# Editing a minibinder against a bacterial HIT domain-containing protein

The target is a bacterial HIT domain-containing protein.

Target sequence: MSYDVNNIFARILRQEIPCNKVFEDDKVLAFHDVHPKAPIHILIIPKGAYINFHDFHQHAEPETIIHLYKKVADIAEQFNLQQSGYRLITNCGVDGGQEVPHYHIHLVGGDKLGTAVGK

Starting binder sequence: SEEREREFEETIQEQLPKYRPIDKRQDRRMRELEEEVEDEEEIKRKKMEIIEDSRRENQPIMDKLKPFL

In silico complex, binder last:
């Protein structure tokens, strides 16, 4: 599967589509989800063209991988989630419910969250 | 659908000129706060002000785009 350069997050990274930015540096962009599932729902993405968690793990430089996850923790702390708790979610493929084929982590919190997976 | 995609692009073209993102100067300011301010809670508060002010200013734009995203 090849990376679709016209996916919504690729267009956000190129500033073709607006977003409510939370954080940005040379490797990472974070912004509010427009359809939040909790009081705090932030999307955190690497700027490189990685399709999902598996693609990112296989192809990103180790330093980029470390940097992304440090920023996730920094953002959770910025929003005071380290005490009350939060959930990190990444969806991969059809069964995982991935809708945008650009690797992203959902940071969800600010209220009690339901069961992680139902069935 | 083609009509839905056309509506999305038209909405982007209408809204994008009004969009006022957190710019590079504000990004730098947020990073510099950690070096200039010793109180961790004050750092968080100042960063949150920048984030929340920007979100408030741009929310009408995001509301118009939400149906397409």

Every structure and binding effect described here is predicted by computation, and none has been measured.

## Variant 1: M48Q

Introduce M48Q and what you get is no real shift in predicted binding. In the starting design, our first baseline, Met48 on the binder's second helix rests against the target's Gln78 and Phe79. Glutamine keeps that contact and adds a hydrogen bond to Gln78. A new hydrogen bond need not be a net gain, since polar groups must give up water to form it. The baseline keeps methionine.

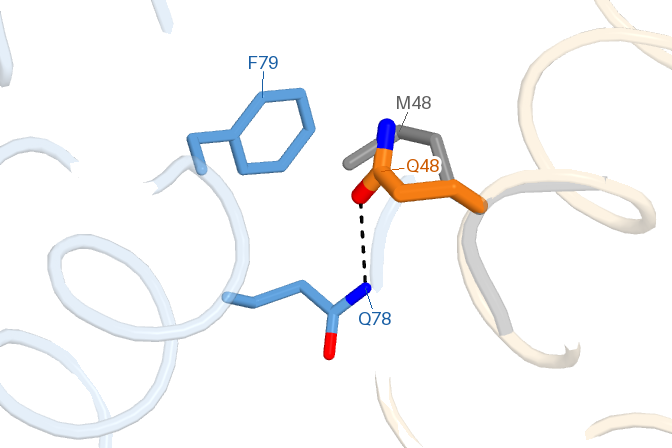
M48Q beside the target's Gln78 and Phe79, with the old side chain in gray, the new one in orange and target residues in blue. Only one of the repeated predictions is pictured each time, with dashes for its possible hydrogen bonds; the description keeps to bonds found in a majority of the models.

## Variant 2: R55N

Following R55N, the binder is predicted to hold the target far less tightly. Arg55, on the second helix, lies against the target's Asn20 and His32, whereas the shorter asparagine touches only Asn20. Further away, the binder's Lys44 loses its packing and backbone hydrogen bond with the target's Gln78. Shorter reach is one possible cause, but asparagine is also a poor helix former, and this variant cannot separate those explanations. Arginine stays.

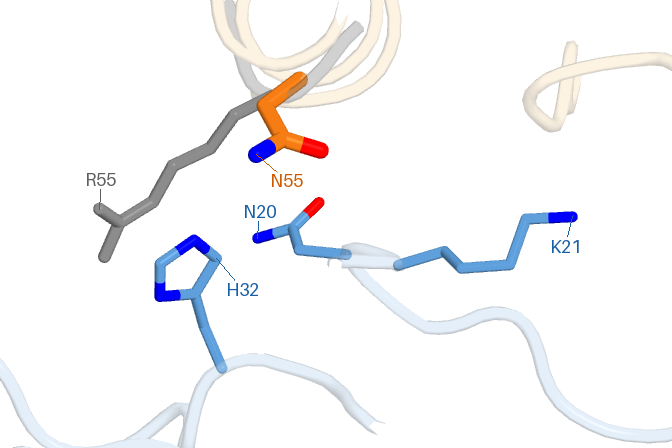
R55N with the target's Asn20, Lys21 and His32.

## Variant 3: I12Y

For I12Y, the predicted call is enhanced binding. Ile12, on the binder's first helix, touches the target's Ile17. Tyrosine keeps that contact and extends to the target's Arg11, lying against it and forming a hydrogen bond. An aromatic ring with a hydroxyl plausibly suits this spot, where a greasy side chain neighbors a charged one.

Contacts also rearrange around the target's Lys21. The binder's Ile22 lets go, while its Asp23 forms a salt bridge and its Gln26 adds packing and a hydrogen bond to the lysine's backbone. Elsewhere, the binder's Lys66 loses a backbone hydrogen bond with the target's His35. The benefit may therefore be partly indirect. I12Y joins the baseline.

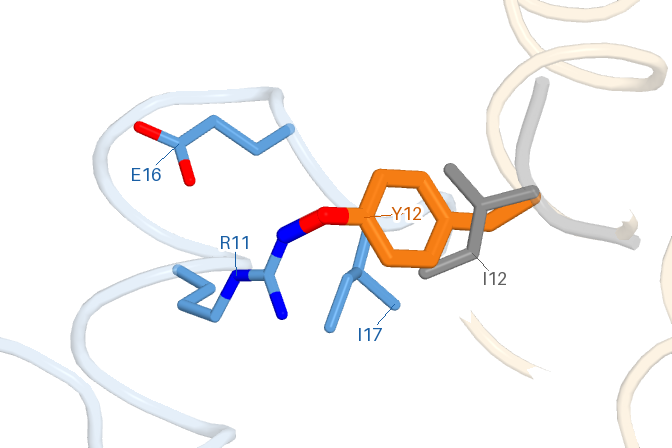
I12Y with the target's Arg11, Glu16 and Ile17.

## Variant 4: R55N

Introduce R55N on the new baseline and the result is a steep decline in predicted binding. Asn55 again keeps the target's Asn20 and loses His32, this time adding a hydrogen bond to the backbone of Lys21.

The whole binder also shifts. Its Tyr12 stops lying against the target's Arg11 and engages Glu16, its Tyr19 hydrogen-bonds to the backbone of the target's Gln15, and its Leu16 leaves the target's Glu16 and Pro18. New hydrogen bonds evidently need not compensate for a disturbed fit. The edit is dropped.

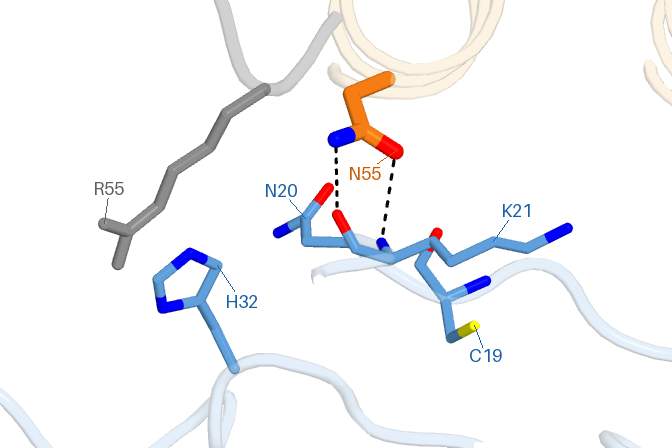
R55N with the target's Cys19, Asn20, Lys21 and His32.

## Variant 5: D27E

Following D27E, the binder is expected to bind much more weakly. Asp27, on the first helix, forms a salt bridge with the target's Lys21 while sitting near the like-charged Glu24. With glutamate, no reliable bound arrangement emerges, so there are no new contacts to read. The extra methylene may carry the charge away from the lysine or toward Glu24. Preserving charge does not guarantee preserving geometry, and the baseline retains aspartate.

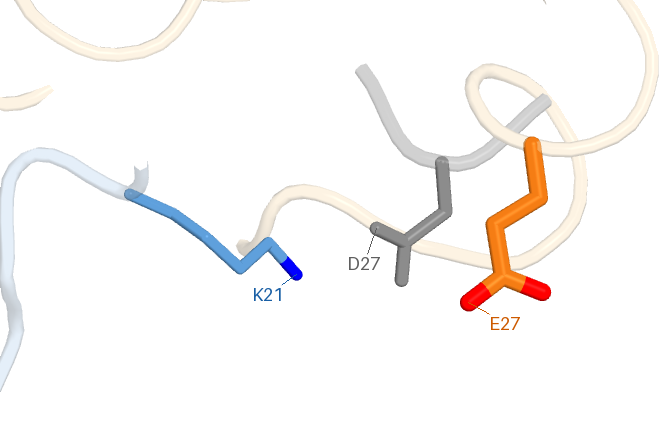
D27E, overlaid on the baseline's pose, with the target's Lys21.

## Variant 6: M48Q

With M48Q on the Tyr12 baseline, the prediction is essentially unchanged binding. Glutamine hydrogen-bonds to the target's Gln78 instead of nestling against it as methionine does, and still touches Phe79. The binder's terminal Leu69 also loses contact with the target's Ile8, with no evident net cost. The polar and nonpolar options appear to trade evenly, so Met48 remains.

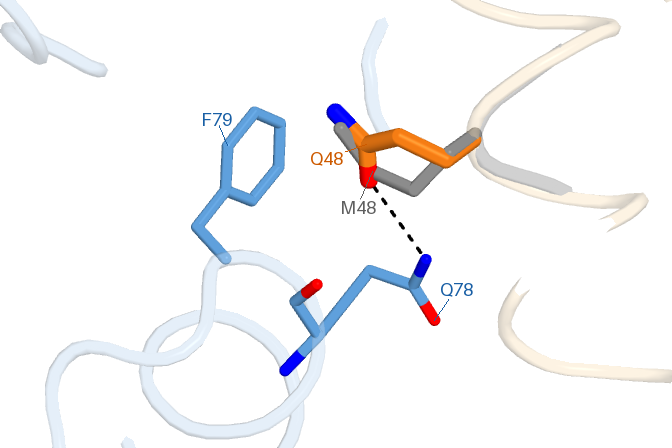
M48Q with the target's Gln78 and Phe79.

## Variant 7: E9L

Introduce E9L and predicted binding falls sharply. Glu9, on the first helix, makes a salt bridge with the target's Arg11, the same residue that the binder's Tyr12 engages. Leucine sits comfortably in helices but has no charge to offer arginine, and the variant cannot be placed on the target with any certainty. A reasonable inference is that this charge pair helps locate the first helix. Glutamate is kept.

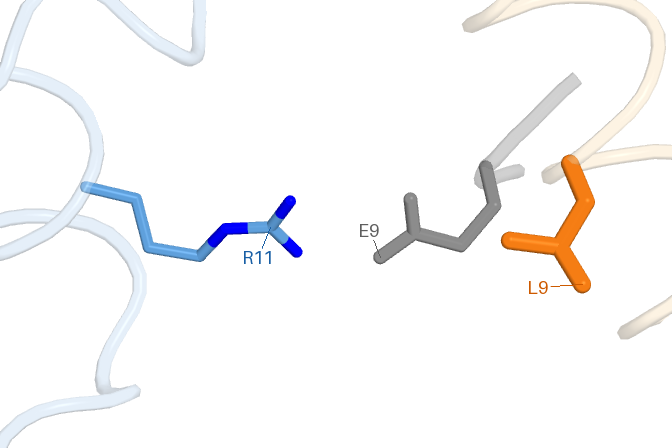
E9L, overlaid on the baseline's pose, with the target's Arg11.

## Variant 8: F8V

Following F8V, the binder is predicted to grip the target more tightly. Phe8, on the first helix, leans on the target's Ile17, while the smaller valine makes no consistent contact with the target. The contacts alone do not explain the gain. Perhaps the bulky ring crowds the binder's Tyr12, about one helical turn away and also touching Ile17, but that is conjecture. The baseline now carries I12Y+F8V.

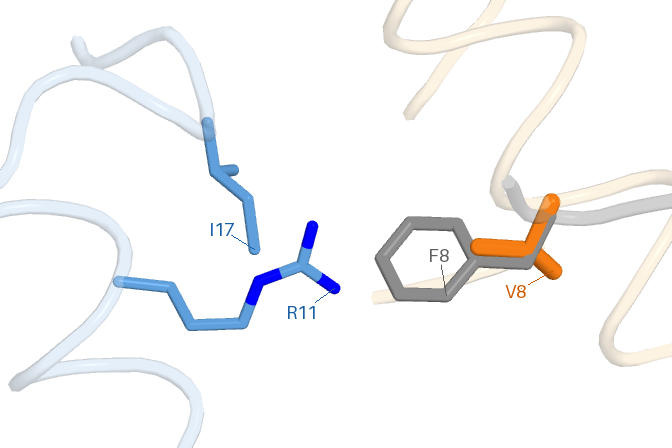
F8V with the target's Arg11 and Ile17.

## Variant 9: M48Q

For M48Q on this baseline, the predicted call is no appreciable effect. Glutamine again exchanges methionine's packing against the target's Gln78 for a hydrogen bond, while staying against Phe79. Agreement across different baselines suggests that this site accepts a fairly long, flexible side chain whether its tip is polar or not. Methionine stays in place.

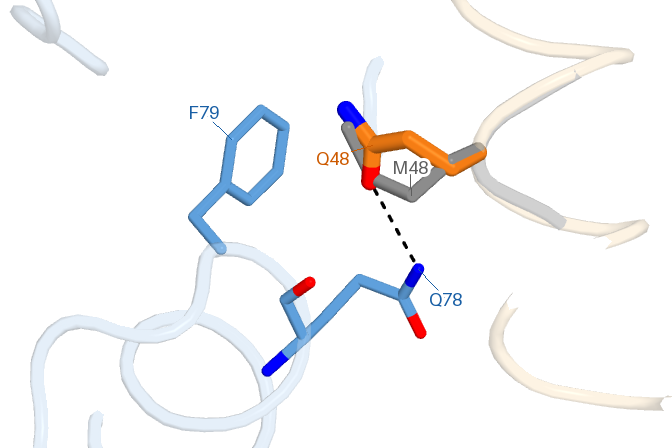
M48Q with the target's Gln78 and Phe79.

## Variant 10: E32R

Introduce E32R and predicted binding holds about level. Neither glutamate nor arginine at this first-helix position makes lasting contact with the target, which probably explains why reversing the charge matters so little. The binder's Ile51 loses contact with the target's Phe79, without an apparent penalty. The edit is not carried forward.

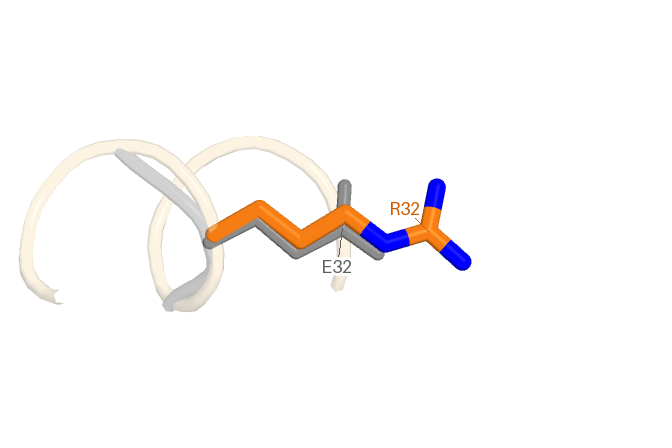
E32R, with no target residue near enough to be drawn.

## Variant 11: D23N

Following D23N, the binder is expected to bind about as tightly as the baseline. Asp23, on the first helix, forms a salt bridge with the target's Lys21, and the similarly sized but neutral asparagine makes a hydrogen bond instead. The binder's Ile51 again slips off the target's Phe79. A polar partner seems sufficient at position 23, perhaps because the binder's Asp27 still supplies a negative charge to the same lysine. The baseline keeps Asp23.

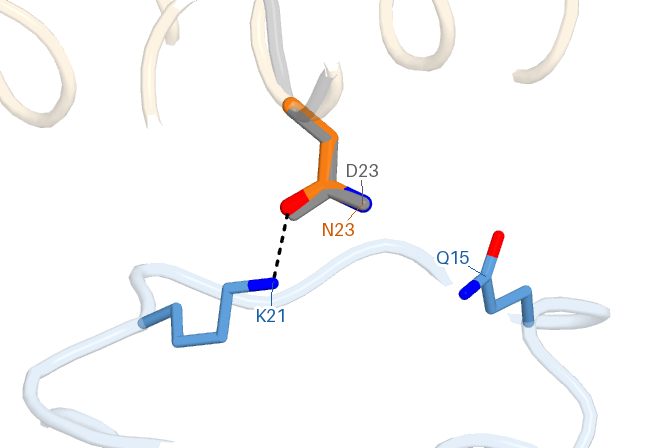
D23N with the target's Gln15 and Lys21.

## Variant 12: K44R

For K44R, the prediction is little change in binding. Lys44, on the second helix, hydrogen-bonds to the target's Asn80 and the backbone of Glu77, and has both packing and a backbone hydrogen bond with Gln78. Arginine retains only that backbone hydrogen bond with Gln78. The lost interactions may be worth little individually, or the preserved positive charge may be enough. A residue rich in contacts is not necessarily irreplaceable. Lysine remains.

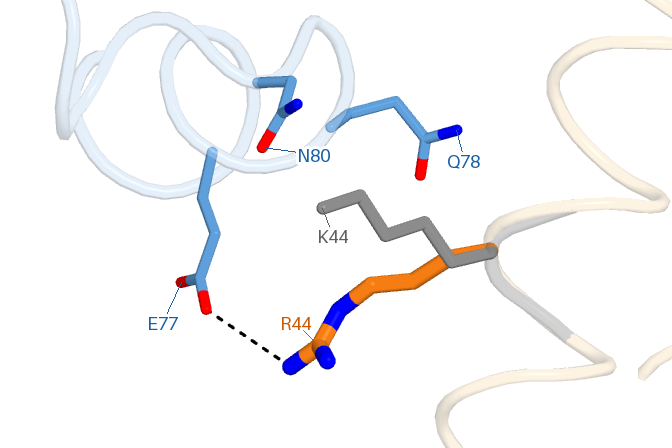
K44R with the target's Glu77, Gln78 and Asn80.

## Variant 13: M62P

Introduce M62P and what you get is a large drop in predicted binding. Met62, on the second helix, covers the target's Pro18 and Cys19, and the proline variant has no dependable modelled position on the target. Proline lacks both methionine's reach and the backbone NH needed for regular helical hydrogen bonding. It may therefore remove packing and distort the helix that presents the binder's Ile61 and Leu65 to Pro18. We cannot tell which matters more, and Met62 stays.

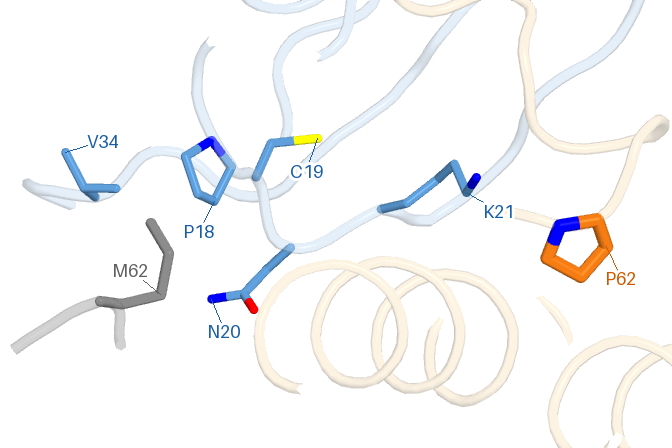
M62P, overlaid on the baseline's pose, with the target's Pro18, Cys19, Asn20, Lys21 and Val34.

## Variant 14: R55A

Following R55A, the binder is predicted to bind roughly as well as the baseline. Alanine gives up arginine's contact with the target's His32 and only grazes Asn20, while the binder's Leu69 gains a backbone hydrogen bond with the target's His35.

Compare this with R55N. Alanine is shorter still, so lost reach alone cannot readily explain asparagine's penalty. Arginine and alanine both favor helices, whereas asparagine may weaken the helix or introduce an awkward polar group. The baseline has changed since those variants, so the comparison is imperfect. Arg55 is retained.

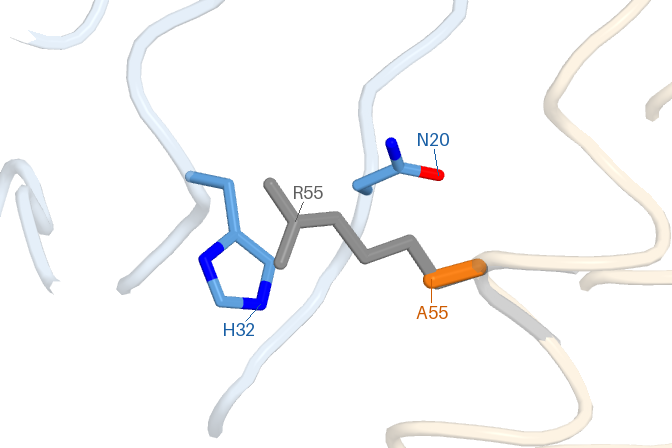
R55A with the target's Asn20 and His32.

## Variant 15: Q26Y

For Q26Y, the predicted call is comparable binding. Gln26, on the first helix, lies along the target's Lys21 and hydrogen-bonds to its backbone. Tyrosine preserves the packing but bonds to the backbone of the target's Val22 instead, and the binder's Leu69 gains a backbone hydrogen bond with the target's His35. There appears to be room for a ring here, but no reward for it. Glutamine stays.

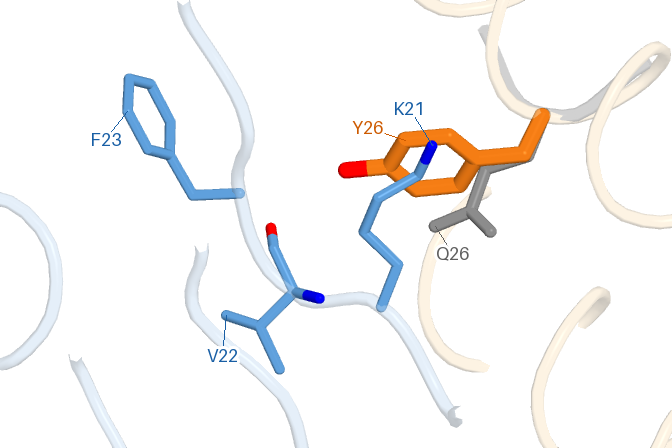
Q26Y with the target's Lys21, Val22 and Phe23.

## Variant 16: Q26H

Introduce Q26H and predicted binding hardly moves. Histidine still rests against the target's Lys21 but lacks glutamine's hydrogen bond to the backbone. Glutamine, tyrosine and histidine share the packing and differ in hydrogen bonding, which suggests that no particular hydrogen bond is required here. The baseline is unchanged.

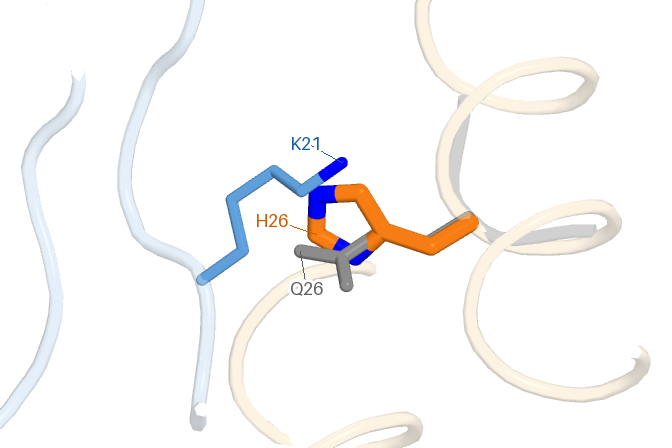
Q26H with the target's Lys21.

## The final design

The best design carries I12Y+F8V. It is predicted to bind far better than the starting design, and its interface is modelled with confidence.

Final binder sequence: SEEREREVEETYQEQLPKYRPIDKRQDRRMRELEEEVEDEEEIKRKKMEIIEDSRRENQPIMDKLKPFL

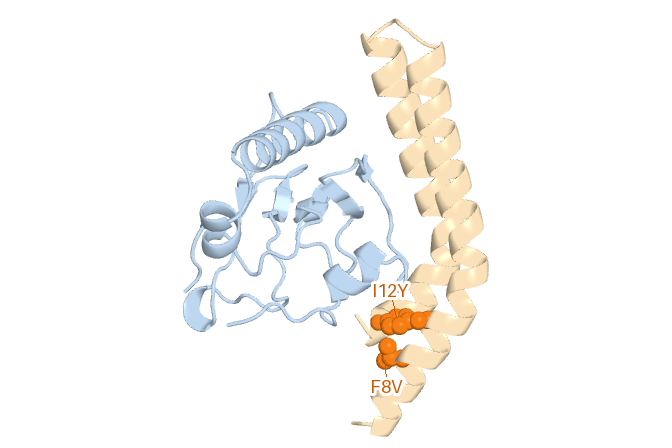
The whole final complex, with the target in pale blue, the binder in pale orange and the side chains that differ from the start as orange spheres.

## What this target wants from a binder

On the binder's first helix, the predictions favor a negative charge at position 9 for the target's Arg11, and tyrosine at 12 to span the target's Arg11 and Ile17. Alongside that tyrosine, they prefer a small valine to phenylalanine at 8. Near the target's Lys21, they favor the short aspartate at binder position 27, while 23 accepts aspartate or asparagine and 26 accepts glutamine, tyrosine or histidine.

The target's Pro18 is surrounded by the binder's Leu16, Tyr19, Ile61, Met62 and Leu65. This looks like a central hydrophobic patch worth preserving, although only position 62 was tested. On the second helix, binder position 55 tolerates the helix-friendly arginine or alanine. Near the target's Gln78 and Phe79, lysine or arginine serves at binder position 44, and methionine or glutamine at 48.

The predictions argue against swapping the binder's Glu9 for leucine, lengthening Asp27 to glutamate, and placing asparagine at 55 or proline at 62. Overall, they favor well-placed charges and close packing on intact helices, with little reward for simply adding hydrogen bonds.